Client: Which surface of the target, arsenate reductase from Carnobacteriaceae, does this nanobody cover?

Target: MLVYYGHPTCTTCKRAEKWLDVNNIAYDWKNIKEETPSKELLTQLLENETVTKRRLFNTSGNLYKELGLKDKLDDLTTEEAVAYLINDGMLIRRPFVTNGKEVTVGFKEDQFSEIWG

Starting nanobody: QVQLQESGGGLVQAGGSLRLSCAASERISSNPYMGWFRQGPGKEREFAAAIRKHDGTTYYADSVKGRFTISRDNDKNTVYLQMNSLKPDDTAVYYCAAIPPSRGGLVNDPNSYGYWGQGTQVTVSS

The two are predicted to dock like this:
Amino acid sequence: MLVYYGHPTCTTCKRAEKWLDVNNIAYDWKNIKEETPSKELLTQLLENETVTKRRLFNTSGNLYKELGLKDKLDDLTTEEAVAYLINDGMLIRRPFVTNGKEVTVGFKEDQFSEIWG
Amino acid sequence: QVQLQESGGGLVQAGGSLRLSCAASERISSNPYMGWFRQGPGKEREFAAAIRKHDGTTYYADSVKGRFTISRDNDKNTVYLQMNSLKPDDTAVYYCAAIPPSRGGLVNDPNSYGYWGQGTQVTVSS
């Protein structure tokens, strides 16, 4: 099952959900404010460089700015970065979609077609 | 084990209405999708409708769009199928089904569904 981490007010999420719905793809929707991807998955993504810290973090978000993370991000270890993300899922770029092995963050239709299609 | 219990089937005149209910045990209340399939005499089981738990998004087979409405009551872990403007071709055994978190695939594919009810007969007479 695809696991989809999003938020009700996220416009990018609405576009991704519509793409999945039109293609009849089943997914388990989770509110990222209430539940995050596992610590283990997030750690693997950063250690394997599958996703950069800048891409994984919601850098345009209010919480990211309030915590001053722009000035800190490059200096965070993987462990420190993951600690931020699991402590508050609103720091994670939305939508975060995974089947446990593959991951997308954000929405690009060509990427969704290639990975989830 | 996991149980789905349908109710509301029966005999109805063409043009009439029926409402099916499907109650699910607590274990399947976390299921991302619930839906209805039907199997008419001499036919294969076919998709009718489904609903996503998270936001109530609905899916319909073309043959029932505009006549059937799927809905849910999250507090009662129950899914309903309102069937209006019934036709003799709607005669079938109707099955409630659920896609558990451990499964995946397409919402309209019976192979995506891991839990099934026993079925309830709907007969539409002319």

Consultant: It covers the target's N-terminal M1 and a stretch running from helical D21 through the N24 to Y27 loop into strand residues D28 and W29. Numbering is sequential along each chain, not an antibody scheme. All structures and binding outcomes here are computed, not measured.

Client: In the first round, does the nanobody change Y59→F improve recognition of the target?

Consultant: Yes, predicted recognition improves greatly, and this becomes the baseline. In CDR2, tyrosine hydrogen-bonds to target D21, whereas phenylalanine rests against it. The hydroxyl's bond may not repay the cost of shedding water.

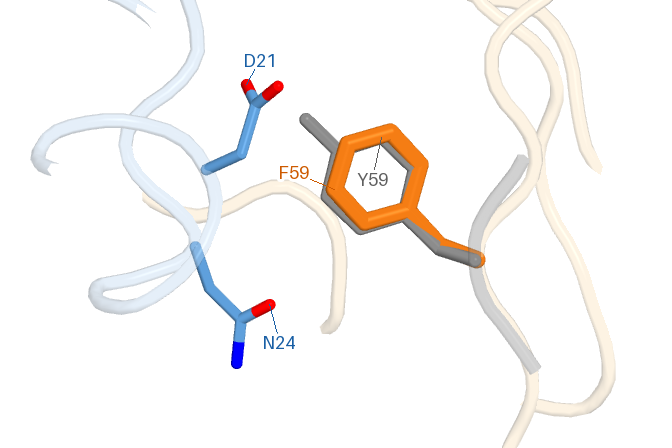
Y59→F beside target D21 and N24, with the old side chain gray, the new one orange and target residues blue. The close-ups each come from a single predicted structure, whose polar contacts are dashed; only those that persist from model to model count as bonds in the text.

Client: Would P32→A, R52→G, F59→R and I99→F together be a gain or a loss?

Consultant: A large predicted loss, so the baseline stays. No reliable bound arrangement emerges. In the baseline, binder P32 and I99 touch target M1, F59 touches target D21, and R52 forms a salt bridge with that aspartate. Losing the bridge plausibly hurts, but no change is isolated.

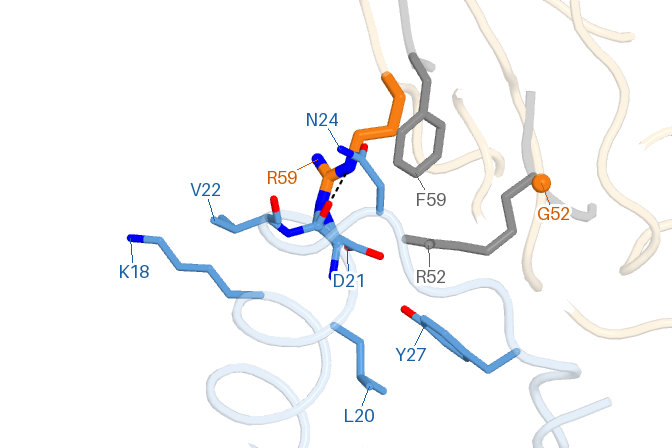
F59→R and R52→G near target D21, N24 and Y27.

Client: How does binding shift, if at all, with R103→K?

Consultant: It doesn't appreciably shift in the prediction, and arginine stays. This CDR3 position hydrogen-bonds to target M1 backbone to backbone, which lysine also does. Binder P32 loses contact with target M1 and D28, at no evident cost.

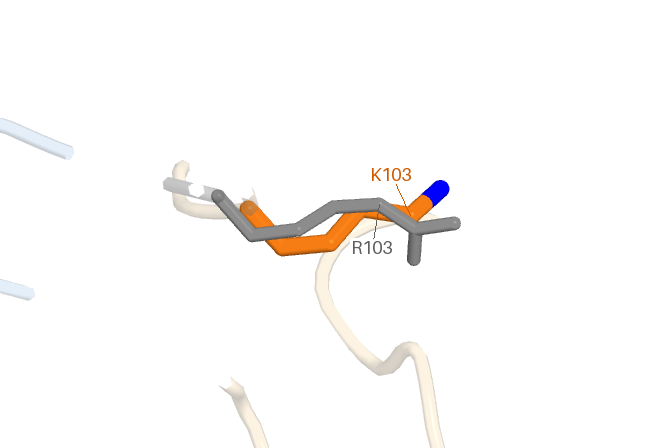
R103→K, with no target residue near enough to draw.

Client: What do N31→F, G56→D, I99→R and P101→Y do to affinity?

Consultant: They sharply lower predicted affinity and are dropped. The binder's placement becomes uncertain. Its N31 and G56 have no consistent contact beforehand, while I99 lies against target M1 and P101 grazes target M1 and D28. Charge or bulk beside the methionine may be unwelcome, though the causes cannot be separated.

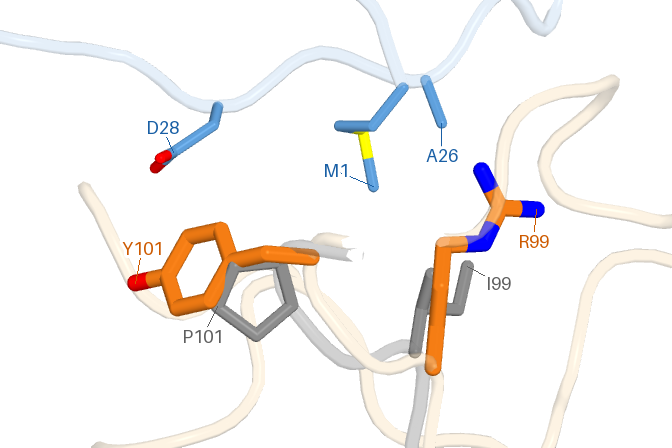
I99→R and P101→Y near target M1, A26 and D28.

Client: Does R52→H confer improved recognition?

Consultant: No, modelled recognition worsens greatly, with no dependable docking, so arginine stays. From CDR2 it pairs with target D21 and hydrogen-bonds to target Y27. Histidine is shorter and mostly neutral, so it probably lacks both the reach and the charge.

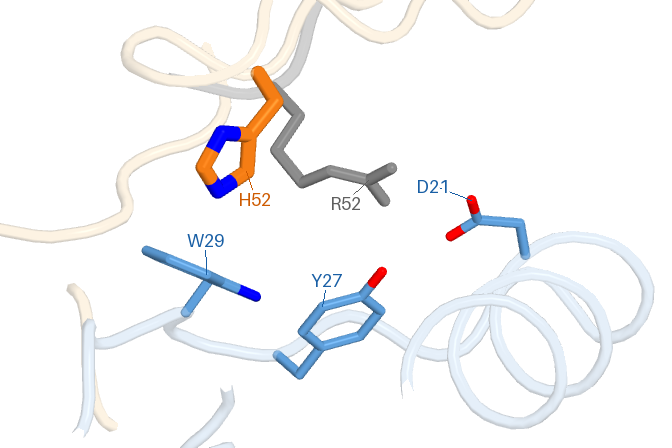
R52→H laid onto the earlier design's pose, near target D21, Y27 and W29.

Client: Would P101→N be a gain or a loss?

Consultant: A large computed loss, and proline stays. Proline only brushes target M1 and D28. Asparagine settles against that aspartate, but binder P32 loses both of those target residues and binder I99 loses the methionine. Proline's rigidity may hold CDR3 in a shape that supports this packing.

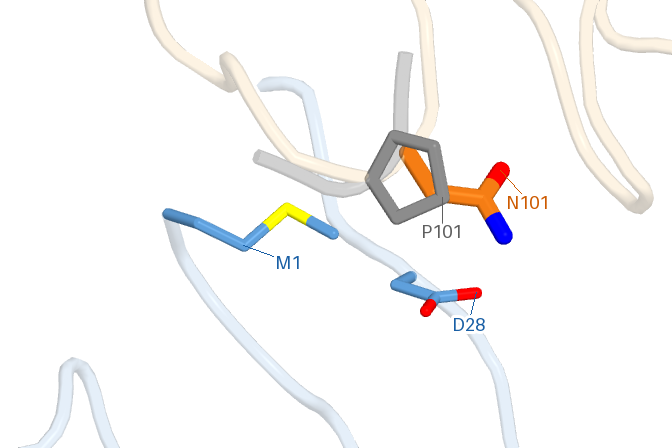
P101→N beside target M1 and D28.

Client: How does binding shift with R52→K and R103→Y?

Consultant: It shifts upward in the prediction, and both join the baseline. Lysine keeps the salt bridge to target D21 and the hydrogen bond to target Y27, and also lies against that ring. Tyrosine keeps the backbone bond to target M1. The gain comes despite binder D55 now sitting near the similarly negative target E17 and D21. Lysine's fit may help, but neither change is tested alone.

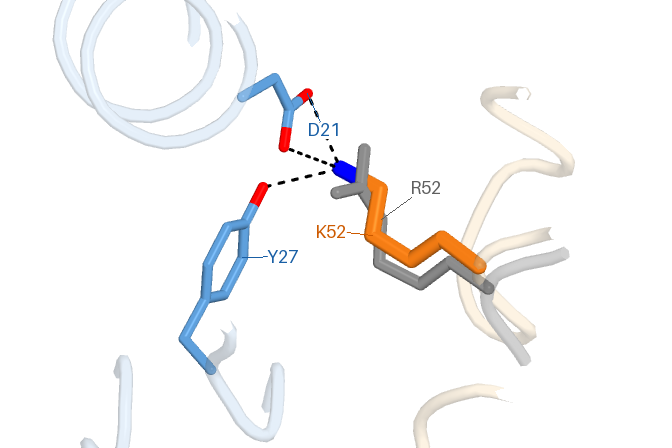
R52→K beside target D21 and Y27.

Client: What do N31→F, K53→R, I99→L and N111→S do to affinity?

Consultant: They raise predicted affinity, and all carry forward. In CDR2, arginine makes a salt bridge to target D28, where lysine has no lasting contact. Leucine preserves the nonpolar contact with target M1, while binder positions 31 and 111 have no stable contact before or after. The new bridge is a plausible explanation, though it is not isolated.

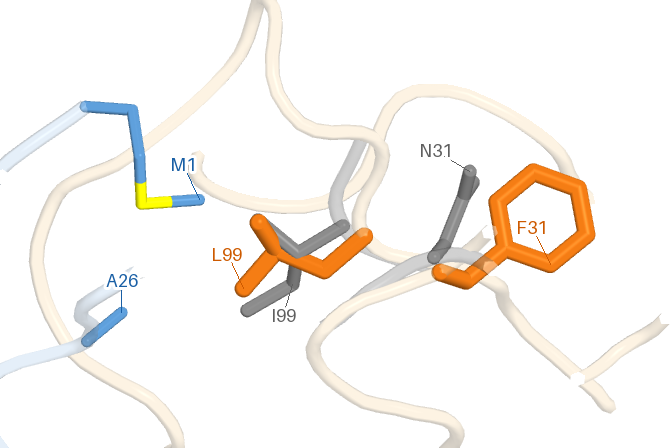
I99→L and N31→F, with target M1 and A26.

Client: Do F59→Y and P100→S improve recognition?

Consultant: No, predicted recognition worsens, and neither is kept. Tyrosine regains its hydrogen bond to target D21, and serine, like proline, only skims target M1. Meanwhile, binder K52 stops leaning on target Y27 and binder Y103 loses its backbone bond to target M1. This fits the earlier preference for phenylalanine, but serine could also loosen CDR3.

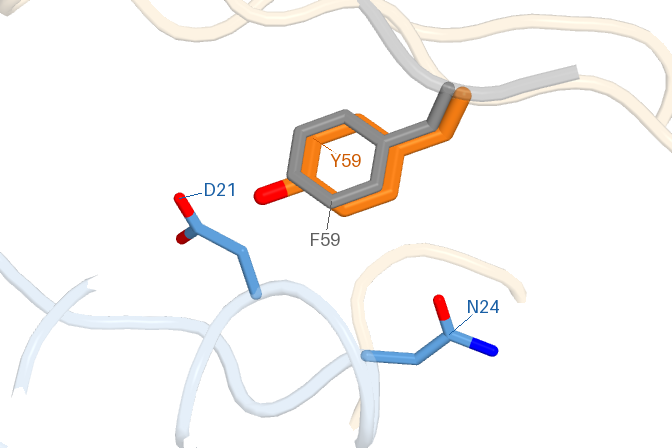
F59→Y beside target D21 and N24.

Client: Would Y33→M with G105→W be a gain or a loss?

Consultant: A large predicted loss, with no credible complex, so the baseline stands. Binder Y33, in CDR1, covers target A26 and hydrogen-bonds to the backbone of target Y27, while binder G105 bonds backbone to backbone with target A26. Methionine lacks the hydroxyl, and tryptophan probably crowds that close approach. Either could be responsible.

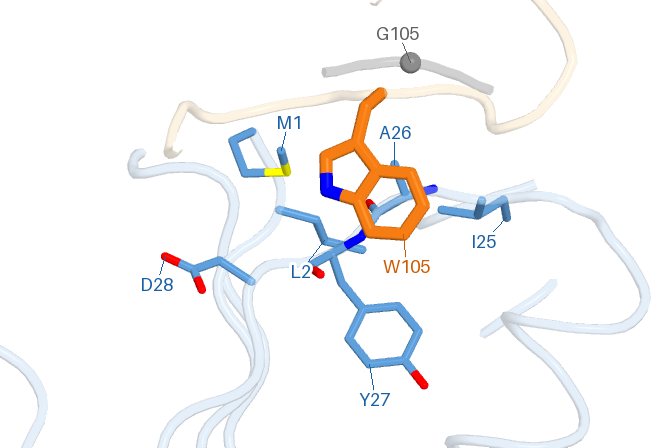
G105→W laid onto the earlier design's pose, near target M1, I25, A26 and Y27.

Client: How does binding shift, if at all, with Y103→F?

Consultant: Predicted binding holds about level, and tyrosine stays. The backbone bond to target M1 persists, so the hydroxyl appears dispensable.

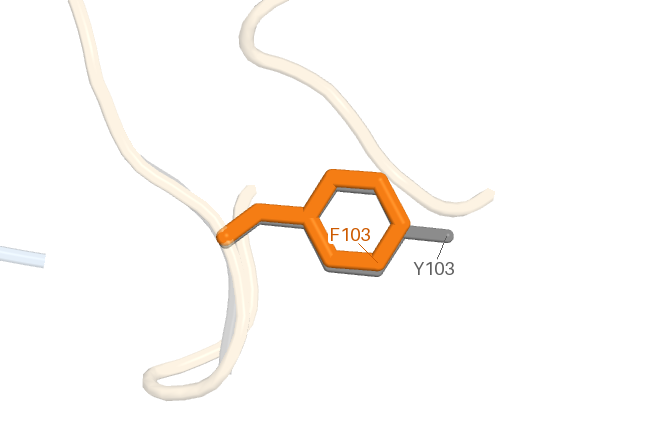
Y103→F, with no target residue within drawing range.

Client: What does G104→I do to affinity?

Consultant: It lowers expected affinity, so glycine remains. Isoleucine presses on target M1, which glycine hardly reaches, but neighboring binder Y103 loses its backbone bond to that residue. The added packing seems to come at the expense of CDR3's backbone alignment.

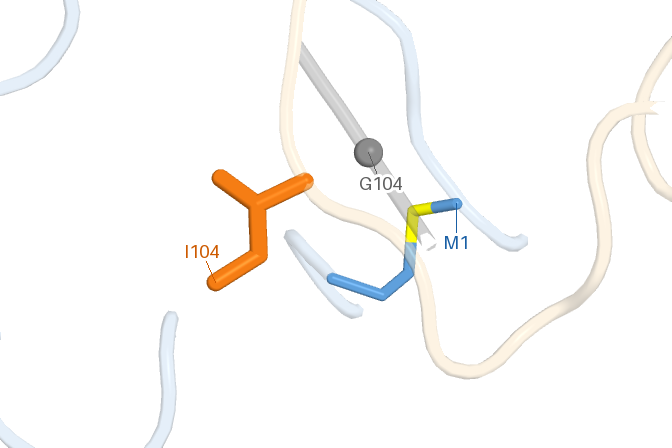
G104→I beside target M1.

Client: Do Y33→M, H54→I, Y103→F and G104→H improve recognition?

Consultant: No, computed recognition worsens greatly, and none is kept. There is no trustworthy arrangement to inspect. In the baseline, binder H54 both touches and hydrogen-bonds to target W29. Isoleucine's side chain cannot make that bond, and methionine removes the tyrosine that bonds to target Y27. Y103→F is neutral alone, so suspicion falls on the others.

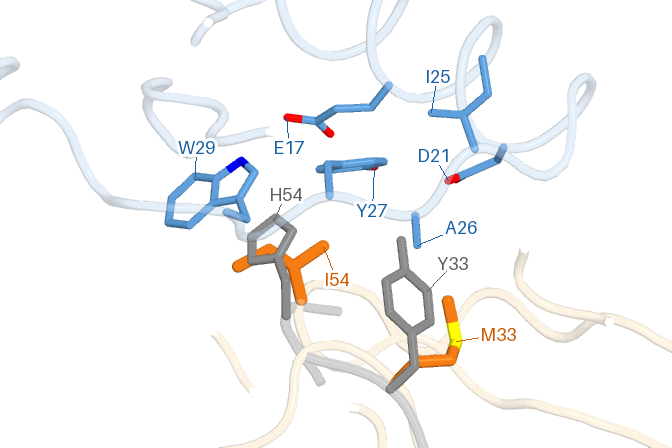
Y33→M and H54→I near target A26, Y27 and W29.

Client: Would P32→V, H54→R, F59→V and L99→P be a gain or a loss?

Consultant: A large modelled loss, leaving the baseline unchanged. The original residues span all three binding loops and contact target M1, D21, D28 and W29. The variant has no well-defined placement, so contacts cannot identify the cause.

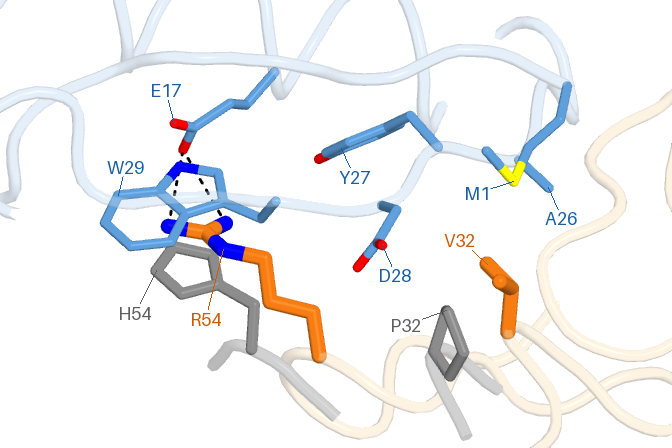
H54→R and P32→V near target M1, D28 and W29.

Client: How does binding shift with H54→M and G104→W?

Consultant: It shifts steeply downward in the prediction, and both are dropped. Methionine still touches target W29 but loses histidine's hydrogen bond. Tryptophan lies across target M1 and L2. Elsewhere, binder Y33 loses its bond to target Y27 and binder K52 its packing there. These losses apparently outweigh both the added contact and binder D55's separation from target E17.

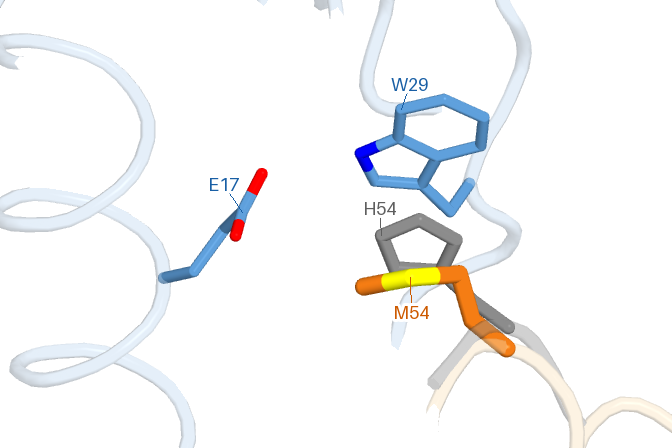
H54→M beside target E17 and W29.

Client: What does Y33→L do to affinity?

Consultant: It greatly lowers predicted affinity, so tyrosine stays. Leucine keeps neither the contact with target A26 nor the bond to target Y27. Binder Y103 also loses its bond to target M1, and binder N108 its contact with target N24, suggesting that the long aromatic side chain helps seat CDR3 too.

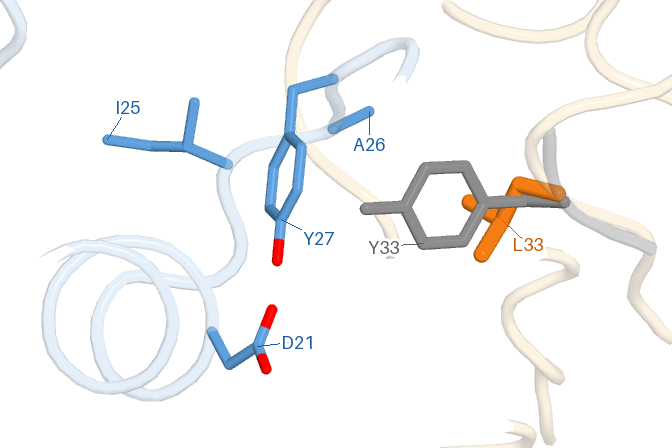
Y33→L near target I25, A26 and Y27.

Client: Which design comes out best overall?

Consultant: The round eight baseline, carrying N31→F, R52→K, K53→R, Y59→F, I99→L, R103→Y and N111→S. It is predicted to bind far better than the start, with a confidently modelled interface.

Its sequence: QVQLQESGGGLVQAGGSLRLSCAASERISSFPYMGWFRQGPGKEREFAAAIKRHDGTTFYADSVKGRFTISRDNDKNTVYLQMNSLKPDDTAVYYCAALPPSYGGLVNDPSSYGYWGQGTQVTVSS

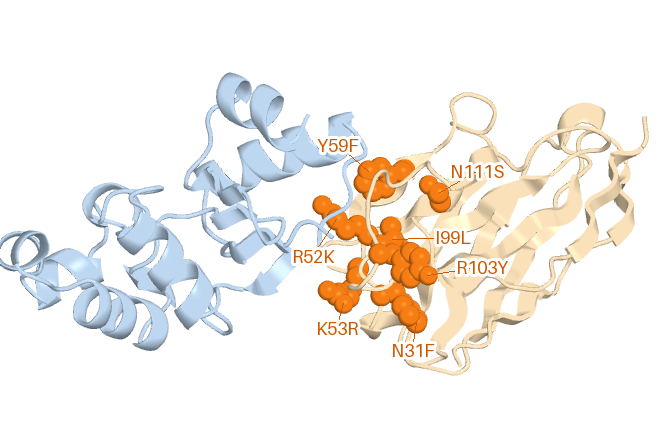
The whole final complex, with the target pale blue, the binder pale orange and side chains that differ from the start as orange spheres.

Client: What does this target want from a binder?

Consultant: The predictions favor long, positive side chains facing its aspartates: lysine or arginine at binder 52 for target D21 and, less certainly, arginine at 53 for target D28. They favor phenylalanine over tyrosine at 59, tyrosine at 33 against target A26 and Y27, and probably histidine at 54 against target W29. Around target M1, they favor retaining binder P32 and P101, with leucine or isoleucine at 99.

Binder positions 103, 105 and 107 pair with the backbone of target M1, A26 and N24, and 103 tolerates varied side chains. The predictions argue against bulk at binder G104 and probably G105, removing the charge at 52, and gaining side-chain contact at the cost of that backbone pairing.